# Side-chain swaps in a minibinder against a HotDog ACOT-type domain

An aspartate on a helix places a negative charge beside an otherwise largely hydrophobic patch of the target, a bacterial HotDog ACOT-type domain-containing protein. Nearby, a strand edge offers backbone hydrogen bonds. Structures and binding effects here are all predicted, and no binder has been made or tested.

Target sequence: MKPQESEVVNTYIIQPPQTNAHGTAFGGQIMAWMDETAAIAALRFCKTLCVTVSVDRVQFTKPIKMGYILIMKARVNHTGKTSMEVGVRICSEDPITGFRQHSLTGYLTFVAVDANGKSTEVPAIEIDSADDKRRYDQAEKRRAVRLAERK

Starting 82-residue minibinder: GSVTLRVSLDPDDIVGSAEKQIKKLKKEAKSSSDKKGIKRTIKTLKKLAKNYKKSGGNAVAKTLFAHFLFLSMALYALRQAQ

Co-folded model of the target and the binder:
Amino acid sequence: MKPQESEVVNTYIIQPPQTNAHGTAFGGQIMAWMDETAAIAALRFCKTLCVTVSVDRVQFTKPIKMGYILIMKARVNHTGKTSMEVGVRICSEDPITGFRQHSLTGYLTFVAVDANGKSTEVPAIEIDSADDKRRYDQAEKRRAVRLAERK
Amino acid sequence: GSVTLRVSLDPDDIVGSAEKQIKKLKKEAKSSSDKKGIKRTIKTLKKLAKNYKKSGGNAVAKTLFAHFLFLSMALYALRQAQ
């Protein structure tokens, strides 16, 4: 399976209930959308249900204001035997000017499960382009850090 | 700067992971300004765990339960990091 075949693009408009008193989106709402968008990418890649097992490198540096468009792009970067790392990139867009700004990047790990909820194998990832290889190599580094921290 | 949020759950023992999370949420609720929201989260976790057990641990129930549990853990971690 090529990584590009797993790509998901979701768009949202930040609504008043999703914002704090200053009119900026709650981090929790953004996290929920990240998990959903990433889960769809994982589902498209492995064609089976998946369980989110970890997240790392989520940095909330710039607020996203009420009324702005939030654009999320997700794709599978890396596979283990039963696991996938999905990268999610978020941009905000001013709906009047069209100005776009990168907001954050996050990485979520999913495990594929069979009908009985047991871990199951995922398809092999096909690394063709230099960009695919870069994403794969960086995901290997992130995985090494996660494993080292468990010890 | 960068703040790395790291949250994980055990996909082979999501009931145990949920029990640990509920204990953390109960402790947080004692001093939180959003006690009602935390209590709703605890109630939802318990309902999803019950539904998961009734299903015999099937994939649909597992993914719904794990999804909500994971988000609860991530939001808790964000609150603790300020």

The binder's first strand pairs with target Val53 and Val55. Its third helix sets His67 against the aspartate, Asp35, and Phe70 among target Met31, Val55 and Leu108. Each design adds swaps to the template, meaning the best binder so far.

## 1. K62R and L75I

Together, K62R and L75I are predicted to weaken binding greatly. Binder Arg62 keeps the lysine's hydrogen bond to the target's Gly117 backbone but trades Val51 for Val113, while binder Ile75 almost loses target Gly28. The two effects cannot be separated, and the starting template stays.

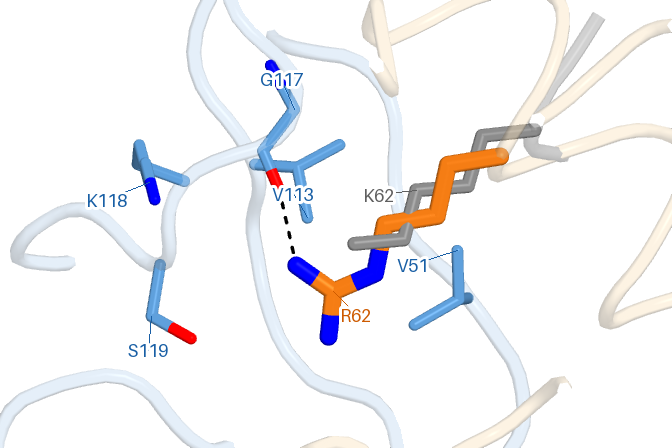
K62R, with the old side chain gray, the new one orange, and target residues including Val51, Val113 and Gly117 blue. The close-ups each come from a single predicted structure, whose polar contacts are dashed; the text counts only contacts that most of the models share.

## 2. V7A and L71I

With V7A and L71I, predicted binding is reduced. Binder Ala7 retains the backbone hydrogen bond to target Val55 but loses the side-chain contact, probably because a methyl group is too short. Binder residue 71 shifts from target Ala32 to Met31.

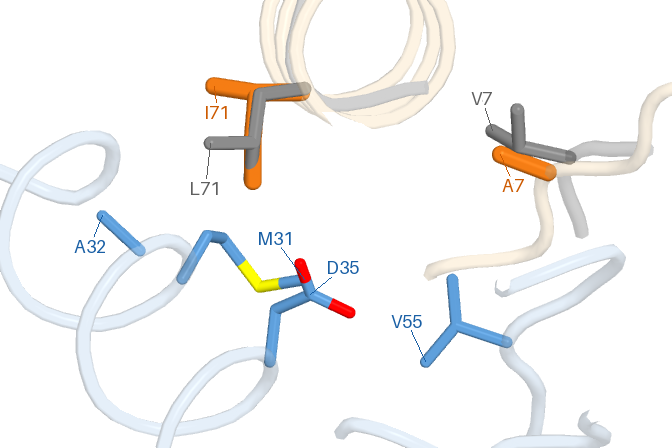
V7A and L71I with target Met31, Ala32, Asp35 and Val55.

## 3. V7G, L9H and K62S

Combining V7G, L9H and K62S sharply reduces predicted binding. The original side chains rest against target Val55, Val53 and Val51, respectively, but the variant cannot be placed reliably. Flexible glycine and polar histidine may undermine the pairing strand, and serine lacks lysine's reach.

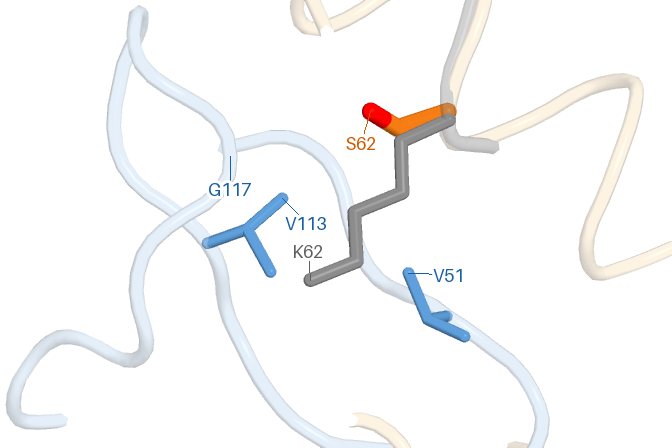
K62S laid onto the template's pose, with target Val51, Val113 and Gly117.

## 4. S8T and D12E

The swaps S8T and D12E are predicted to weaken binding substantially. Binder Thr8 still meets target Ser54, and binder Glu12 gains a hydrogen bond to target Ser119. Despite other new contacts, binder Val7 loses its packing with target Val55, and binder Ala59 its backbone bond to target Ala115. These indirect losses may outweigh the gains.

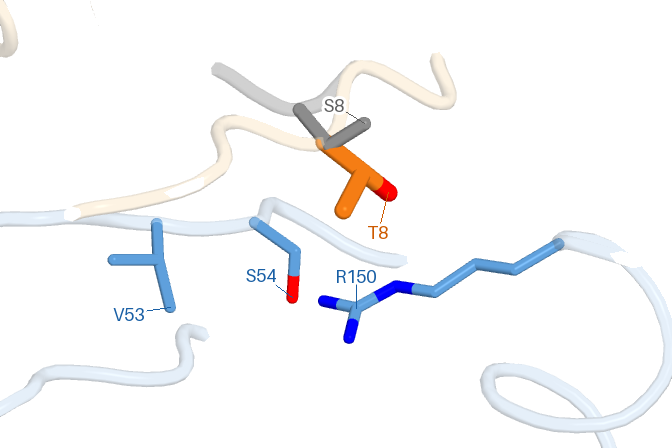
S8T beside target Val53, Ser54 and Arg150.

## 5. V60M and F70R

Introducing V60M and F70R greatly reduces predicted binding, and the bound arrangement becomes uncertain. In the template, Val60 only grazes target Leu49, whereas Phe70 occupies the hydrophobic patch. The cost of burying a charge there is the likelier cause.

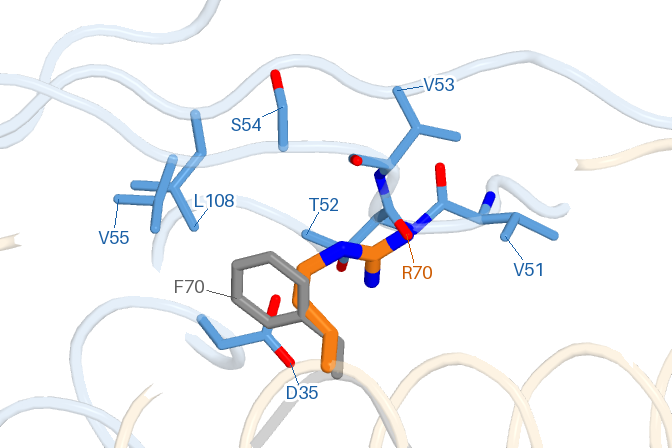
F70R overlaid on the template's pose, with target Asp35, Thr52, Val55 and Leu108.

## 6. S2N and R6E

After S2N and R6E, predicted binding is essentially unchanged, so neither is kept. Binder loop residue 2 moves from target Gln59 to Thr61. Binder Glu6 gives up the arginine's salt bridges to target Asp56 and Glu149, lying against Arg57 and near the like charge of Glu149. Those bridges seem dispensable, perhaps because water competes for the charges.

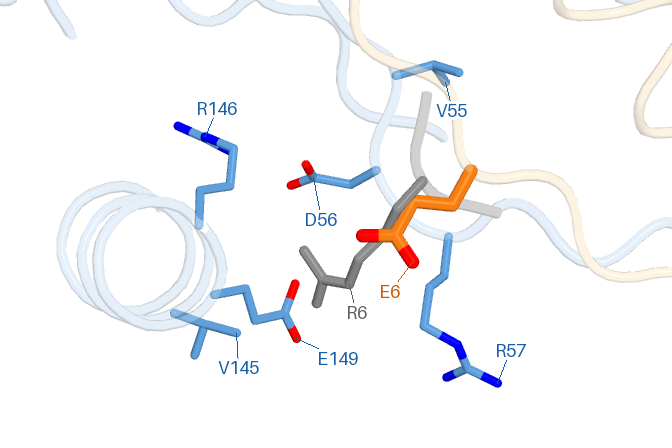
R6E among target Asp56, Arg57 and Glu149.

## 7. L9I and H67R

The pair L9I and H67R is predicted to strengthen binding, and this design becomes the template. Binder Ile9 preserves leucine's backbone and side-chain contacts with target Val53. Binder Arg67 replaces histidine's hydrogen bond to target Asp35 with a salt bridge. Charge pairing plausibly explains the gain, although neither swap is tried alone.

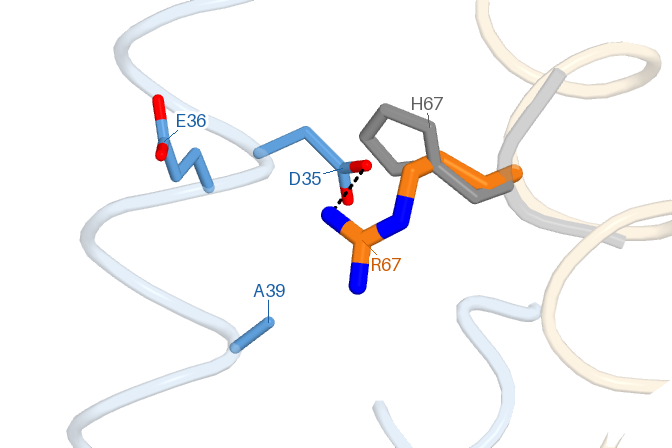
H67R with target Asp35, Glu36 and Ala39.

## 8. V7D, A59M and F70W

With V7D, A59M and F70W, predicted binding falls steeply. Binder Asp7 loses both backbone pairing and packing with target Val55, consistent with a charge being ill suited to a nonpolar strand position. Binder Met59 adds contact with target Val113 and Asp114, while binder Trp70 stays in the patch but loses target Leu108.

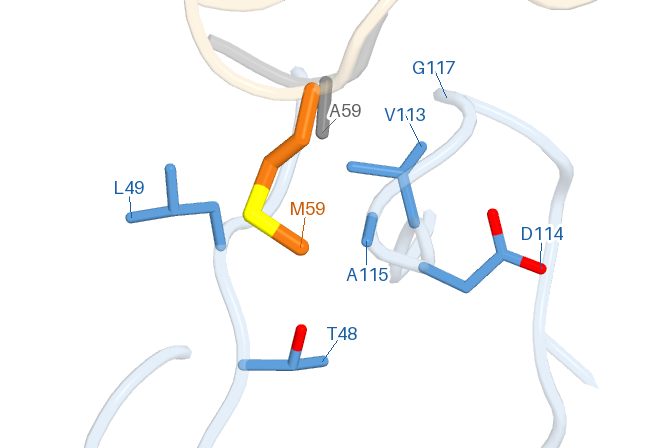
A59M near target Leu49, Val113, Asp114 and Ala115.

## 9. L5F, I9Y and R67M

A design carrying L5F, I9Y and R67M has reduced predicted binding. Binder Met67 cannot form the salt bridge to target Asp35, and binder Phe5 loses Val55 and the backbone bonds to Arg57 and Val58 on the target. A new hydrogen bond from binder Tyr9 to the target's Thr52 backbone apparently does not compensate.

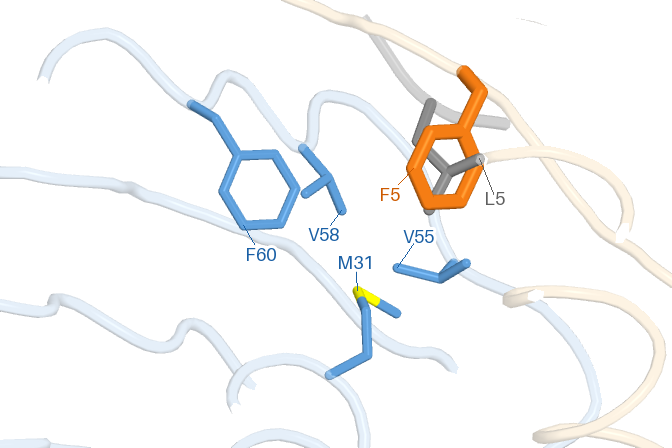
L5F with target Met31, Val55, Val58 and Phe60.

## 10. V3I, L5I and N58D

The swaps V3I, L5I and N58D leave predicted binding about the same and are not retained. Binder Ile3 and Ile5 lose backbone hydrogen bonds, though Ile5 still touches target Met31 and Val58. Binder loop residue 58 remains peripheral. This end of the strand appears to tolerate some loosening.

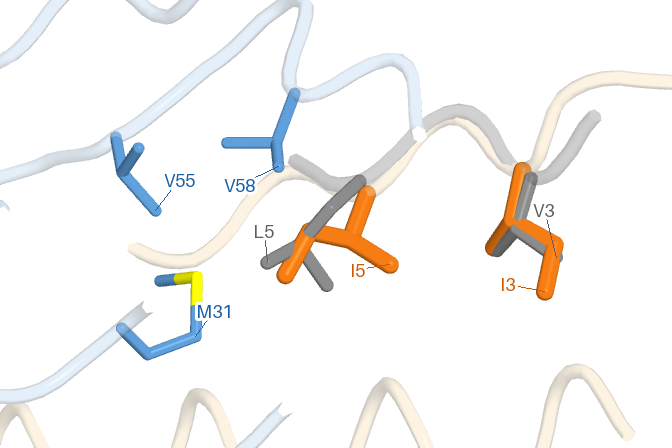
L5I and V3I with target Met31, Val55 and Val58.

## 11. R6T and L64R

With R6T and L64R, predicted binding is improved, and both enter the template. Binder Thr6 loses the salt bridge to target Glu149 and only skims the target's strand, while binder residue 64 makes no consistent contact before or after. Threonine favors strands, and binder Thr4 now meets target Arg57, but the contacts do not clearly explain the gain.

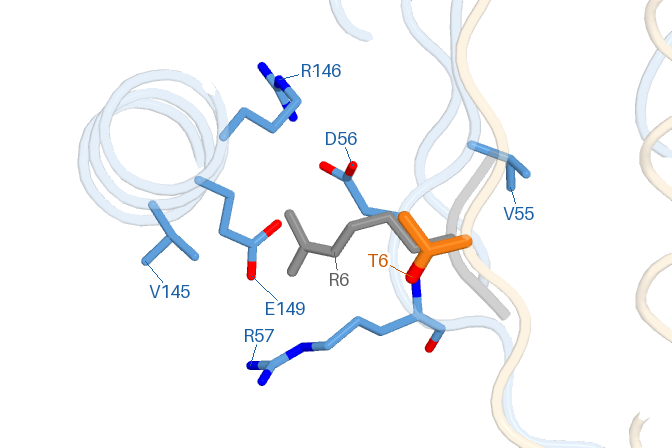
R6T beside target Val55, Asp56, Arg57 and Glu149.

## 12. A66L, F70Y and L75I

Together, A66L, F70Y and L75I are predicted to weaken binding severely, leaving no dependable model of the complex. Template residues Ala66 and Leu75 lie against target Val51 and Gly28, with Phe70 between them along the binder helix. Leucine at 66 may crowd the interface, and tyrosine may bury an unpartnered hydroxyl.

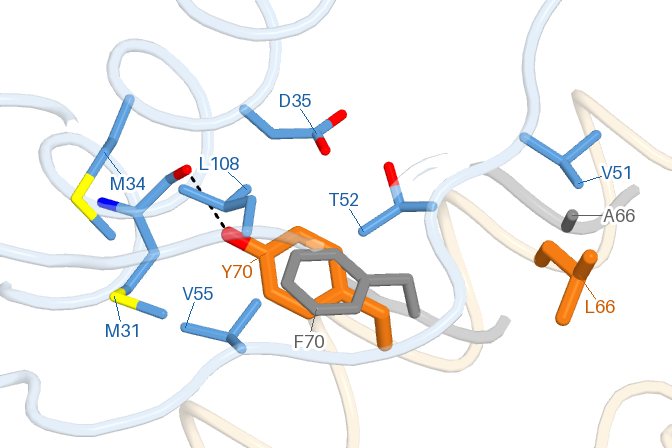
F70Y and A66L placed on the template's pose, with target Met31, Asp35, Val51 and Leu108.

## 13. V3F, I9F and V60E

Adding V3F, I9F and V60E reduces predicted binding. Binder Phe3 and Phe9 keep their backbone bonds and gain packing against target Phe60 and Thr52, respectively, while binder Glu60 stays marginal to target Leu49. The contacts leave this loss unexplained.

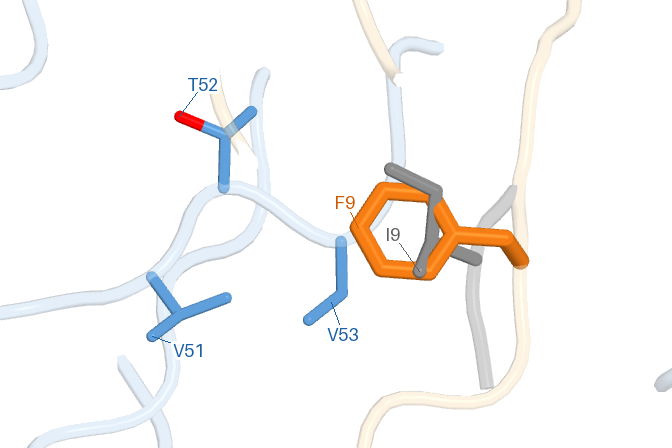
I9F alongside target Val51, Thr52 and Val53.

## 14. T6V, K62Q and L71Q

After T6V, K62Q and L71Q, predicted binding is much reduced. Yet binder Val6 touches target Arg57, binder Gln62 keeps the lysine's contacts, and binder Gln71 adds a hydrogen bond to target Asp35. No lost contact accounts for the result; removing the charge at 62 or placing an amide against target Ala32 might.

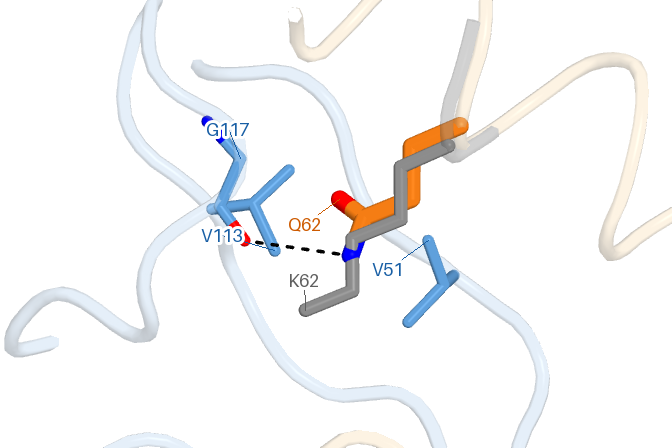
K62Q with target Val51, Val113 and Gly117.

## 15. V7W and G57H

The swaps V7W and G57H are predicted to weaken binding markedly. Binder Trp7 holds target Val55 and reaches Met31, while binder Phe70 loses Met31, suggesting that the rings compete for space. Binder His57 stays at the interface's edge, although neighboring Ala59 loses target Leu49.

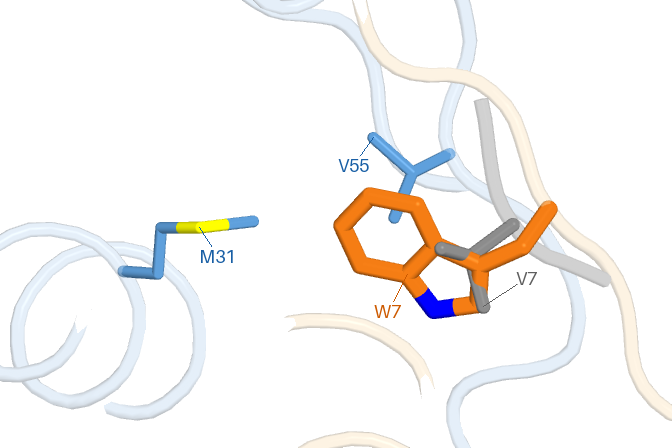
V7W beside target Met31 and Val55.

## 16. S8R, S17V and L75N

Combining S8R, S17V and L75N improves predicted binding, and all are kept. Where serine scarcely reaches the target, binder Arg8 forms salt bridges with target Asp56 and Glu149, bonds to the Val55 backbone and lies against Ser54 and Arg146. This network is the likeliest contributor, since Val17 in the binder's first helix has no stable target contact and binder Asn75 only brushes target Gly28. The swaps are not tried separately, however.

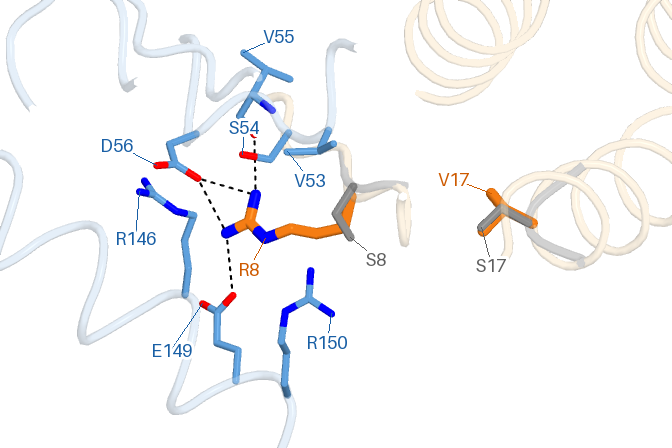
S8R and S17V, with target Ser54, Val55, Asp56, Arg146 and Glu149.

## The resulting binder and the target's preferences

Design 16 is the best overall, carrying R6T, S8R, L9I, S17V, L64R, H67R and L75N. Its interface is confidently modelled, and its predicted binding is greatly improved over the start.

Final sequence: GSVTLTVRIDPDDIVGVAEKQIKKLKKEAKSSSDKKGIKRTIKTLKKLAKNYKKSGGNAVAKTRFARFLFLSMANYALRQAQ

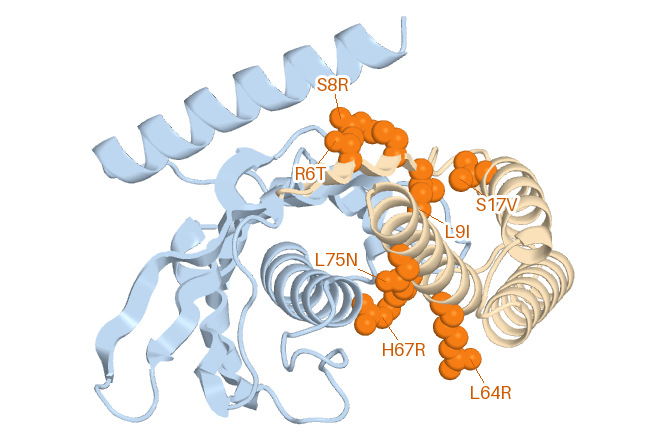
The final complex, with the target pale blue, the binder pale orange and side chains that differ from the start as orange spheres.

Because every design combines swaps, preferences at single positions are inferences. The predictions favor a binder strand paired along target Val53 to Phe60, with medium-sized aliphatic side chains at 5, 7 and 9. Valine suits position 7, where smaller, charged and bulkier replacements all accompany losses, as do rings at 9. Arginine at 8, reaching target Asp56 and Glu149, is favored alongside threonine at 6.

On the binder helix, the predictions favor Arg67 opposite target Asp35, Phe70 in the hydrophobic patch, and Leu71 against target Ala32. They also favor binder Lys62 and a small Ala66 beside target Val51, whereas position 75 can accept a polar residue. They argue against replacing the lysine, adding charge, polarity or bulk at 70, and enlarging hydrophobic side chains merely to gain contacts.